# Side-chain swaps in a minibinder against a purple acid phosphatase N-terminal domain-containing protein

The target is a purple acid phosphatase N-terminal domain-containing protein from Paenibacillus.

Target sequence: MAKDDYGNYVKSEVYKFTTLSLSEPLIITGVQAYSTGTTFTKFEWSTNHNATSALYFGVDPLNLDQTAITVEDGGTLHLAYADQLTPGTTYYYQVVAKDDYGNYVKSEVYKFTTLTENK

Starting binder: DNLKSLKNMSFGELFIWLLKFFKRKHKGSSMKENMRLMDRAYYRFIRENGFSENDKPSEKTAKKMFASIRDSAKDEEAKRIVDEAYEEYKSQ

Predicted structure:
Amino acid sequence: MAKDDYGNYVKSEVYKFTTLSLSEPLIITGVQAYSTGTTFTKFEWSTNHNATSALYFGVDPLNLDQTAITVEDGGTLHLAYADQLTPGTTYYYQVVAKDDYGNYVKSEVYKFTTLTENK
Amino acid sequence: DNLKSLKNMSFGELFIWLLKFFKRKHKGSSMKENMRLMDRAYYRFIRENGFSENDKPSEKTAKKMFASIRDSAKDEEAKRIVDEAYEEYKSQ
Repeated sequence: MAKDDYGNYVKSEVYKFTTLSLSEPLIITGVQAYSTGTTFTKFEWSTNHNATSALYFGVDPLNLDQTAITVEDGGTLHLAYADQLTPGTTYYYQVVAKDDYGNYVKSEVYKFTTLTENK
Repeated sequence: DNLKSLKNMSFGELFIWLLKFFKRKHKGSSMKENMRLMDRAYYRFIRENGFSENDKPSEKTAKKMFASIRDSAKDEEAKRIVDEAYEEYKSQ
């Protein structure tokens, strides 16, 4: 009852339970296309902790059938690029990310439009 | 589809081609760190010289771009791969 039952049980159970329940949700922020040209674009996004991620894109927002080229990943800052795009064309894209704790999340679907060809 | 000749690519197209070339060739654990450093060097090069990524570089300017990117890399494997990519560009 005294030290053996109460003290050891409470310390052990509380520490283990608290440790197991401290994982944070995985959050994707700051998703954007930048430096968009006629046939290429660059993407960046952030995660609130280390994650692996991928960016999917396409002309049909319901079928993102192309995968961006990952340049920076595994930490909290993420970069990817796409090339061989059609000028003057709107593409849709979405980021997916997962961490080592089993969290898996998707961003909203965003869009960008490539520049038109110079005359 | 027919791929654009490297000599006809814009800065942005050529840099993305370089990153793809690098990713195919790099076998060490530092690939992602080197790609980040190379990306920063590329953007510095573009900004400092007032180029648009949609402009086509002259061969002289492309040589300078490859050299700047090469010098940003952390290790000799990365530098050799950038040099190989430059030789491929030159050969076209």

All structures and binding changes described here come from computer predictions, and none is a laboratory measurement.

## G12V

Gly12, in the binder's first helix, only grazes the target's Phe40. With valine there, the mutant is far less likely to bind, by the model. No reliable binding arrangement emerges, perhaps because a branched side chain has no room where glycine lets the helix approach closely.

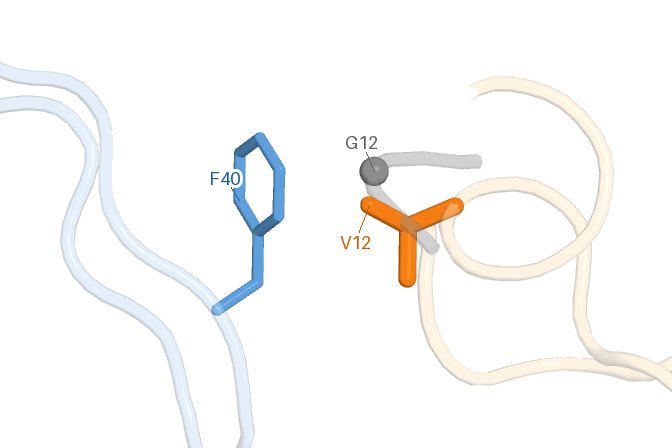
G12V near the target's Phe40, with the old side chain in gray, the new one in orange and target residues in blue. Here and below, any dashes link polar atoms that lie close in one sampled model; the text follows the consensus of the predictions, so the two can differ.

## K20Q

The binder's Lys20 lies against the target's Ile69 and Asp83, forming a salt bridge with the latter. Swapping it for glutamine is predicted to be strongly deleterious, and the model cannot place the binder with confidence. Glutamine is polar but uncharged, so the missing ion pair is a likely cause.

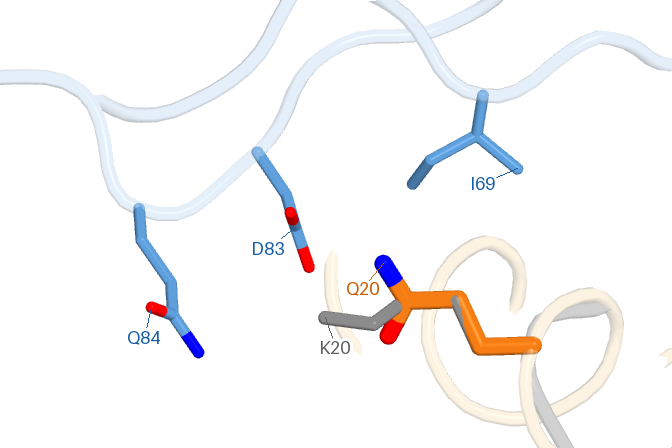
K20Q laid onto the earlier design's pose, with the target's Ile69, Asp83 and Gln84.

## E53K

In a binder loop, Glu53 hydrogen-bonds to the target's Ser35, rests on Phe40 and forms a salt bridge with Lys42. The model rates the lysine mutant much less likely to bind. Its docking becomes uncertain, plausibly because the new positive charge repels Lys42.

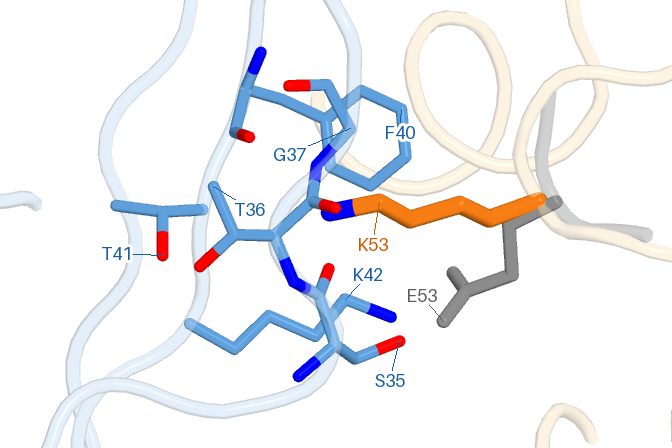
E53K laid onto the earlier design's pose, with target residues including Ser35, Phe40 and Lys42.

## L19A

Leu19, on the binder's first helix, leans on the target's Tyr81. Trimming it to alanine is predicted to be neutral, so leucine stays. Alanine still reaches Tyr81, suggesting that a small nonpolar group suffices here.

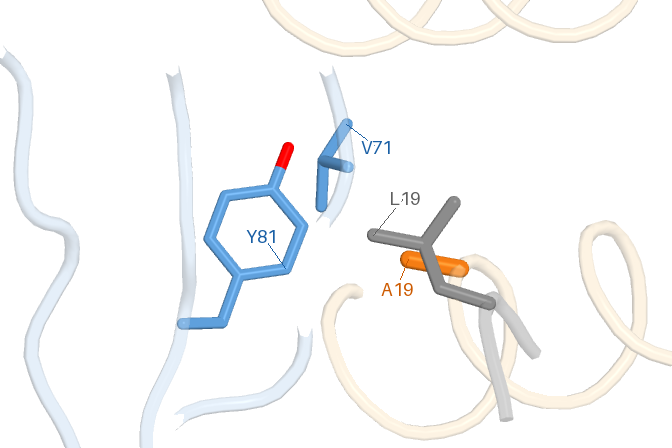
L19A beside the target's Val71 and Tyr81.

## D39Y

From the binder's second helix, Asp39 hydrogen-bonds to the target's Tyr81. A swap to tyrosine is predicted to be highly deleterious, leaving no dependable model of the complex. The large ring may not fit where a compact carboxylate does.

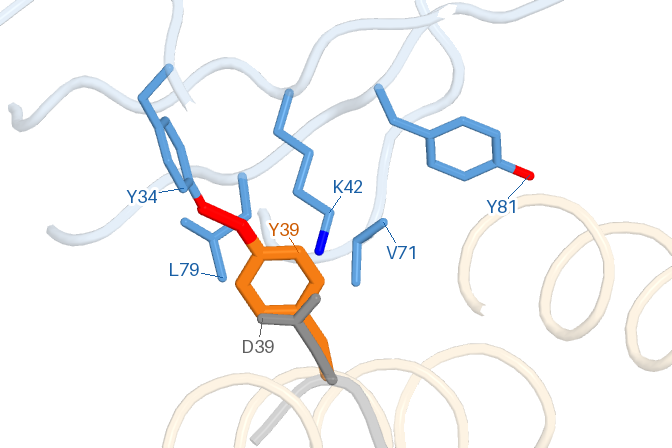
D39Y among target residues including Lys42, Val71, Leu79 and Tyr81.

## K20I

This swap puts isoleucine in place of the binder's Lys20, the neighbour of the target's Ile69 and Asp83. By the model, binding becomes far less likely, and the binder's placement is unresolved. A hydrophobic side chain might suit Ile69, but it offers Asp83 no charged partner.

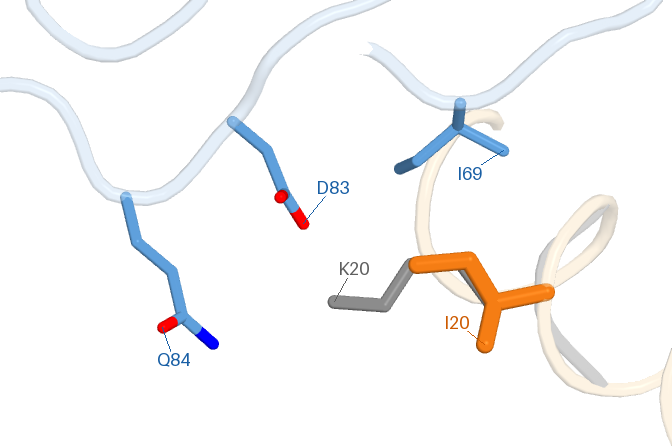
K20I laid onto the earlier design's pose, near the target's Ile69, Asp83 and Gln84.

## Y43T

Tyr43, in the binder's second helix, lies along the target's Lys42 and hydrogen-bonds to it. Threonine here is predicted to be beneficial, and the mutant becomes the best design so far. Thr43 hardly reaches Lys42, so the contacts do not explain the gain, though removing the ring may relieve crowding.

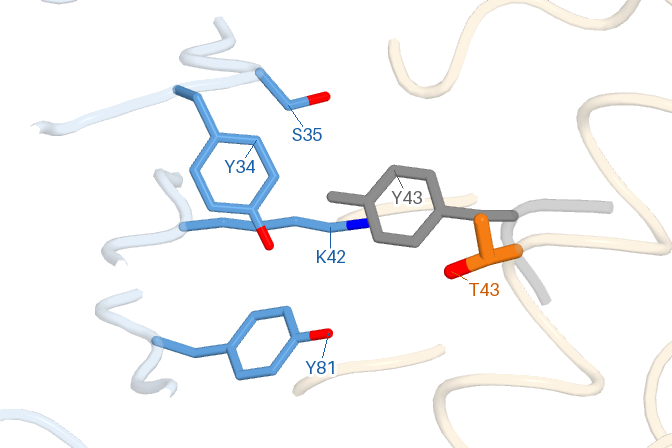
Y43T with the target's Tyr34, Ser35, Lys42 and Tyr81.

## E13V

Glu13, on the binder's first helix, makes a hydrogen bond to the target's Thr39. The valine mutant is much less likely to bind, by the model, and has no trustworthy docked structure. Valine's side chain cannot hydrogen-bond and is less comfortable in a helix, and either could matter.

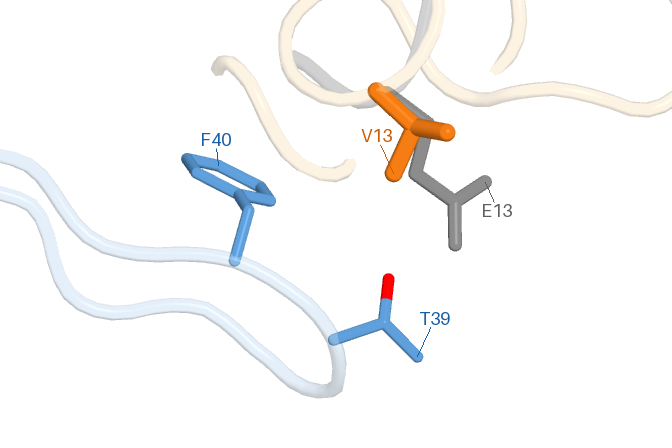
E13V next to the target's Thr39 and Phe40.

## D39E

Glutamate lengthens the binder's Asp39, which hydrogen-bonds to the target's Tyr81. The predicted effect is neutral, and aspartate is retained. Glu39 keeps that bond and packs against Val71, Leu79 and Tyr81. Meanwhile, the binder's Glu53 and Asn54 lose their hydrogen bonds to the target's Ser35 and Thr38 backbone, so gains and losses may cancel.

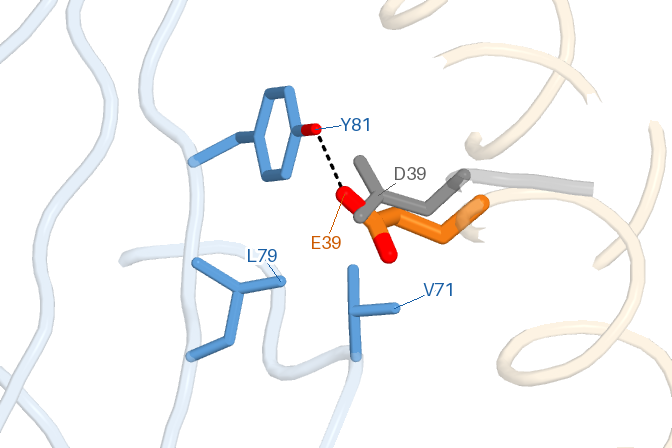
D39E facing the target's Val71, Leu79 and Tyr81.

## R40W

Arg40, in the binder's second helix, has no consistent contact with the target. Replacing it with tryptophan is predicted to be deleterious. Tryptophan finds no steady partner either, leaving the decline unexplained by contacts.

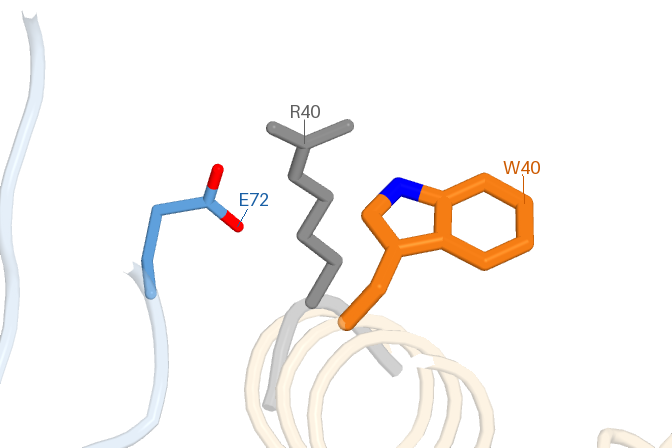
R40W with the target's Glu72.

## N54L

The binder's loop residue Asn54 touches the target's Phe40 and hydrogen-bonds to the backbone of Thr38. With leucine, the modelled chance of binding is about the same, and the swap is not kept. Leu54 gives up the hydrogen bond but stays against Phe40, where its hydrophobic surface may compensate.

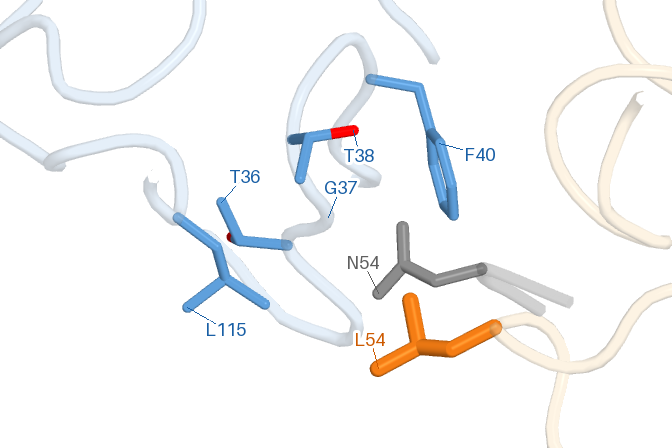
N54L near target residues including Gly37, Thr38 and Phe40.

## D39T

Here threonine replaces the binder's Asp39, the hydrogen-bond partner of the target's Tyr81. The model finds this mutant less likely to bind. Thr39 of the binder touches Tyr81 without bonding to it. Taken with the tyrosine and glutamate results, this suggests the position suits a carboxylate.

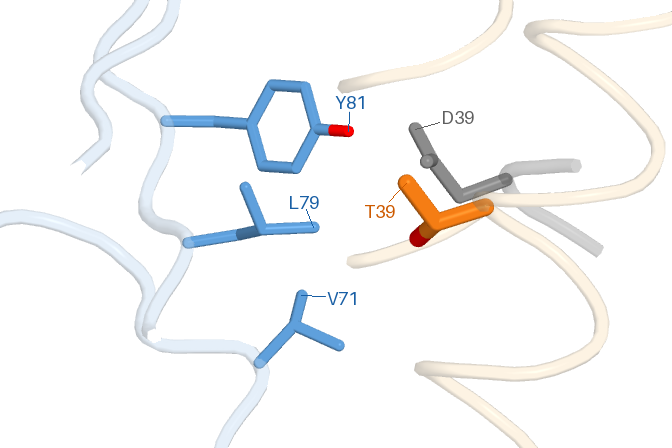
D39T alongside the target's Val71, Leu79 and Tyr81.

## K20L

In the best design so far, the binder's Lys20 still contacts the target's Ile69 and pairs with Asp83. Leucine in its place is predicted to be severely deleterious, with no convincing bound arrangement. Leucine suits helices better than isoleucine, so their shared result points toward the lost charge.

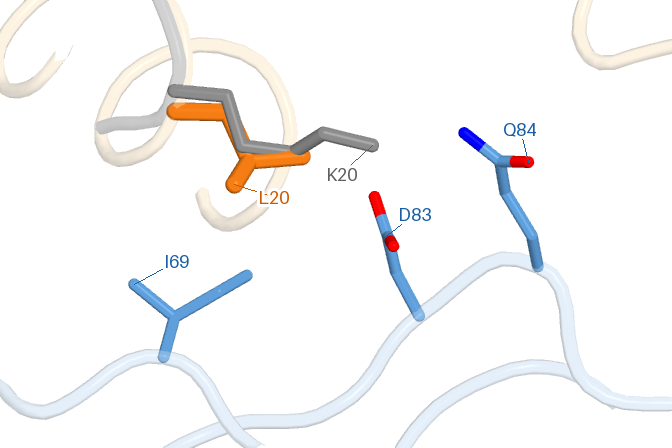
K20L with the target's Ile69, Asp83 and Gln84.

## K20Q with Thr43 present

Glutamine again replaces the binder's Lys20, which meets the target's Ile69 and Asp83, this time in the design carrying Y43T. The mutant is far less likely to bind, by the model, and its position on the target is uncertain. Thr43 apparently cannot make up for the missing salt bridge.

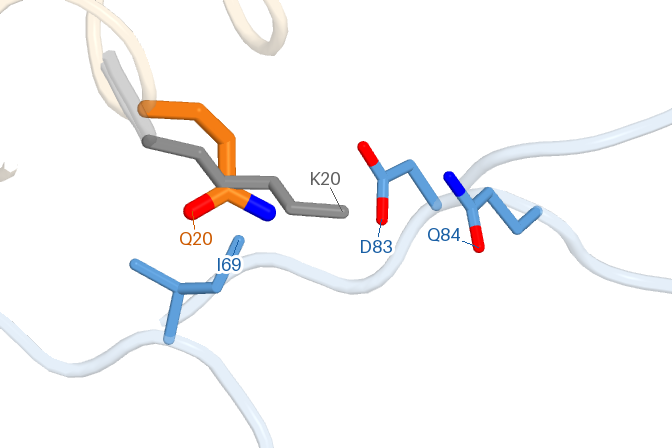
K20Q near the target's Ile69, Asp83 and Gln84.

## N54D

This swap puts aspartate at the binder's Asn54, which contacts the target's Phe40 and bonds to the Thr38 backbone. It is predicted to be beneficial and joins Y43T in the best design so far. Asp54 keeps both interactions, adds a hydrogen bond to the Thr38 side chain, and nestles against Gly37 and Thr38. A carboxylate is a strong hydrogen-bond acceptor and probably holds this target loop more snugly.

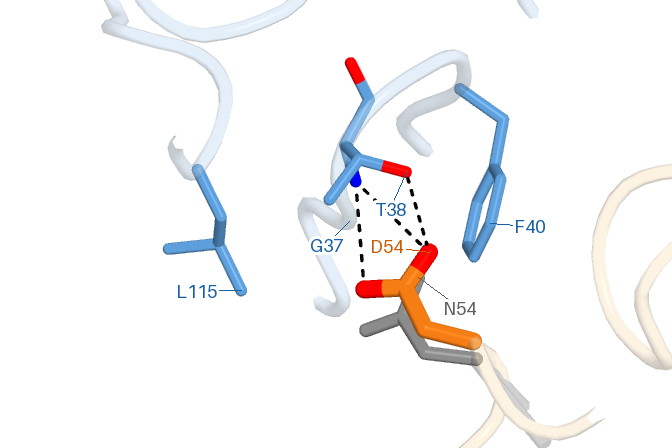
N54D against the target's Gly37, Thr38, Phe40 and Leu115.

## M31R

Met31, on the binder's second helix, makes no lasting target contact. Arginine there is predicted to be neutral and is not carried forward. Arg31 forms a salt bridge with the target's Glu72, while the binder's Phe15 reaches the target's Lys42 and its Lys32 bonds to the target's Leu77 backbone. However, the hydrogen bond from Asp39 to the target's Tyr81 disappears, possibly offsetting these gains.

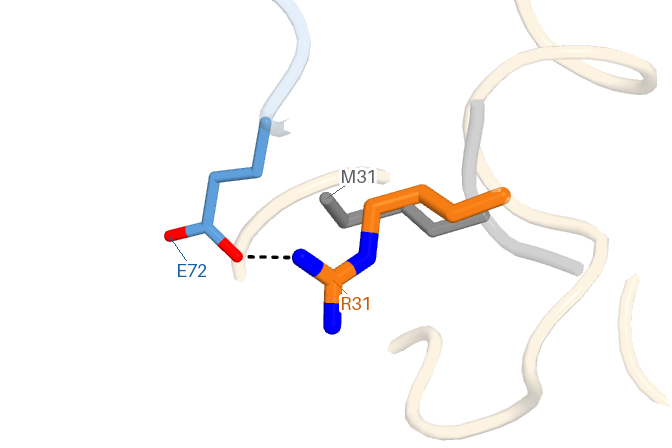
M31R and the target's Glu72.

## I16L

Ile16, in the binder's first helix, fits against the target's Phe40, Tyr81 and Asp83. Its isomer leucine makes binding much less likely, by the model. Leu16 keeps Phe40 and Tyr81 but misses Asp83, and Phe40 gains contact with the binder's Glu13 while losing Asp54. The site seems sensitive to shape, with a shifted branch enough to disturb neighbouring contacts.

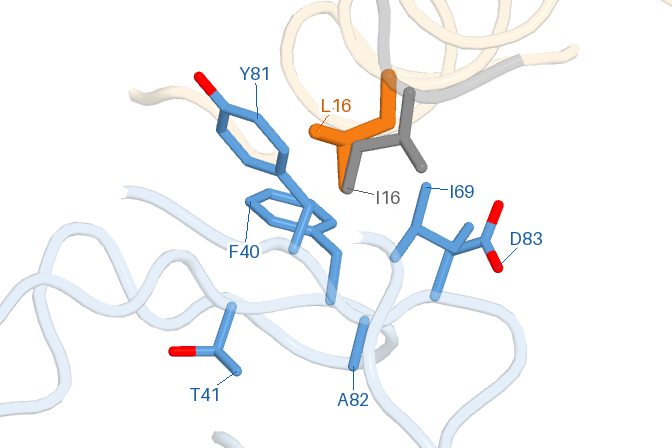
I16L among target residues including Phe40, Tyr81 and Asp83.

## E53P

In the best design so far, the binder's Glu53 hydrogen-bonds to the target's Ser35 and rests on Phe40. The proline mutant is more likely to bind, by the model, and becomes the best design so far. Pro53 keeps only the Phe40 contact. Elsewhere, the binder's Glu13 gains contact with Phe40, and its Leu19 and Asp39 reach the target's Val71 as Met35 loses it.

Proline may stiffen the loop while laying its ring against Phe40. Since the acid is dispensable here, the earlier lysine result more likely reflects the added positive charge.

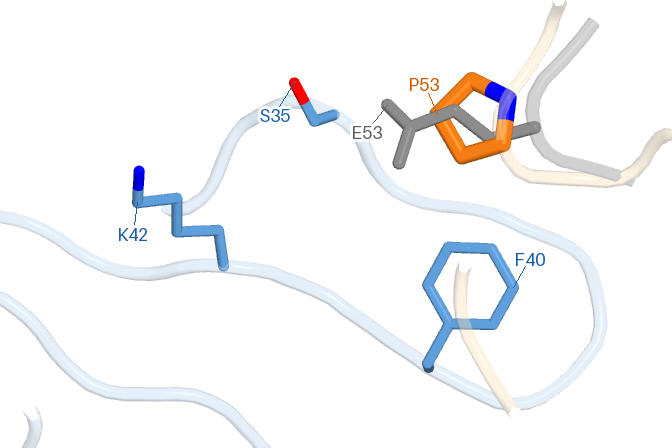
E53P beside the target's Ser35, Phe40 and Lys42.

## M31R with Pro53 present

The binder's Met31, still without a steady target partner, is again swapped for arginine, now with Pro53 in place. The change is predicted to be deleterious. Arg31 forms no stable bridge to the target's Glu72, and the binder's Leu19 loses contact with Val71. In both backgrounds arginine appears to unsettle a contact elsewhere, and here nothing compensates.

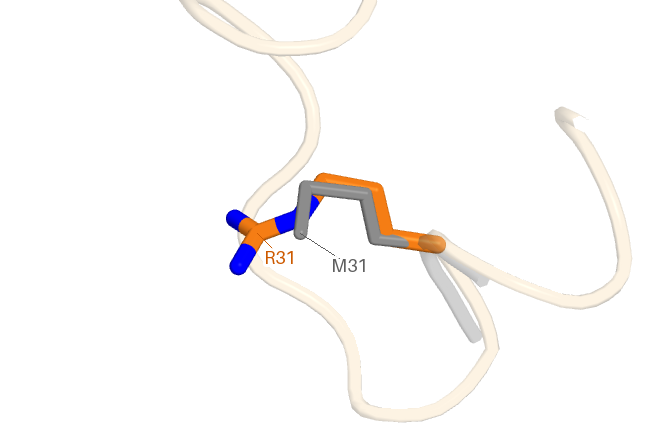
M31R, with no target residue close enough to be drawn.

## What the predictions favor

The best design overall carries Y43T, N54D and E53P. By the model, it is far more likely to bind than the starting binder, and its interface is predicted with confidence.

Final binder: DNLKSLKNMSFGELFIWLLKFFKRKHKGSSMKENMRLMDRAYTRFIRENGFSPDDKPSEKTAKKMFASIRDSAKDEEAKRIVDEAYEEYKSQ

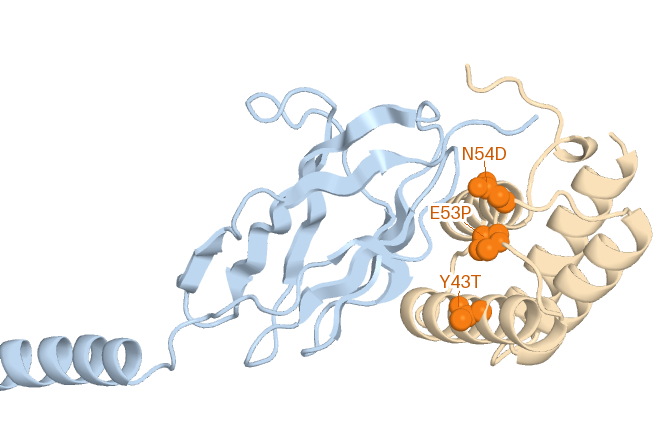
The final complex, with the target in pale blue, the binder in pale orange and side chains that differ from the start as orange spheres.

The predictions favor a binder that covers the target's Phe40 and Tyr81 and pairs with the polar groups around them. On the first helix, that means glycine at 12, isoleucine at 16, Glu13 bonding to the target's Thr39 and Lys20 pairing with its Asp83. Phe15 and Leu19 also pack against Tyr81, although position 19 tolerates alanine.

On the second helix, the model prefers a carboxylate at 39, where aspartate ends up bonding to the target's Tyr81 and pairing with Lys42, and threonine over tyrosine at 43. Arg36 contacts the target's Glu72 but is untested. In the loop, the model favors proline at 53 against Phe40 and aspartate at 54 bonding to Thr38.

The swaps to avoid, on these predictions, are valine at 12 or 13, leucine at 16, uncharged residues at 20, tyrosine or threonine at 39, and lysine at 53. Arginine at 31 and tryptophan at 40, where the original side chains have no steady target contact, bring no predicted gain and can be deleterious.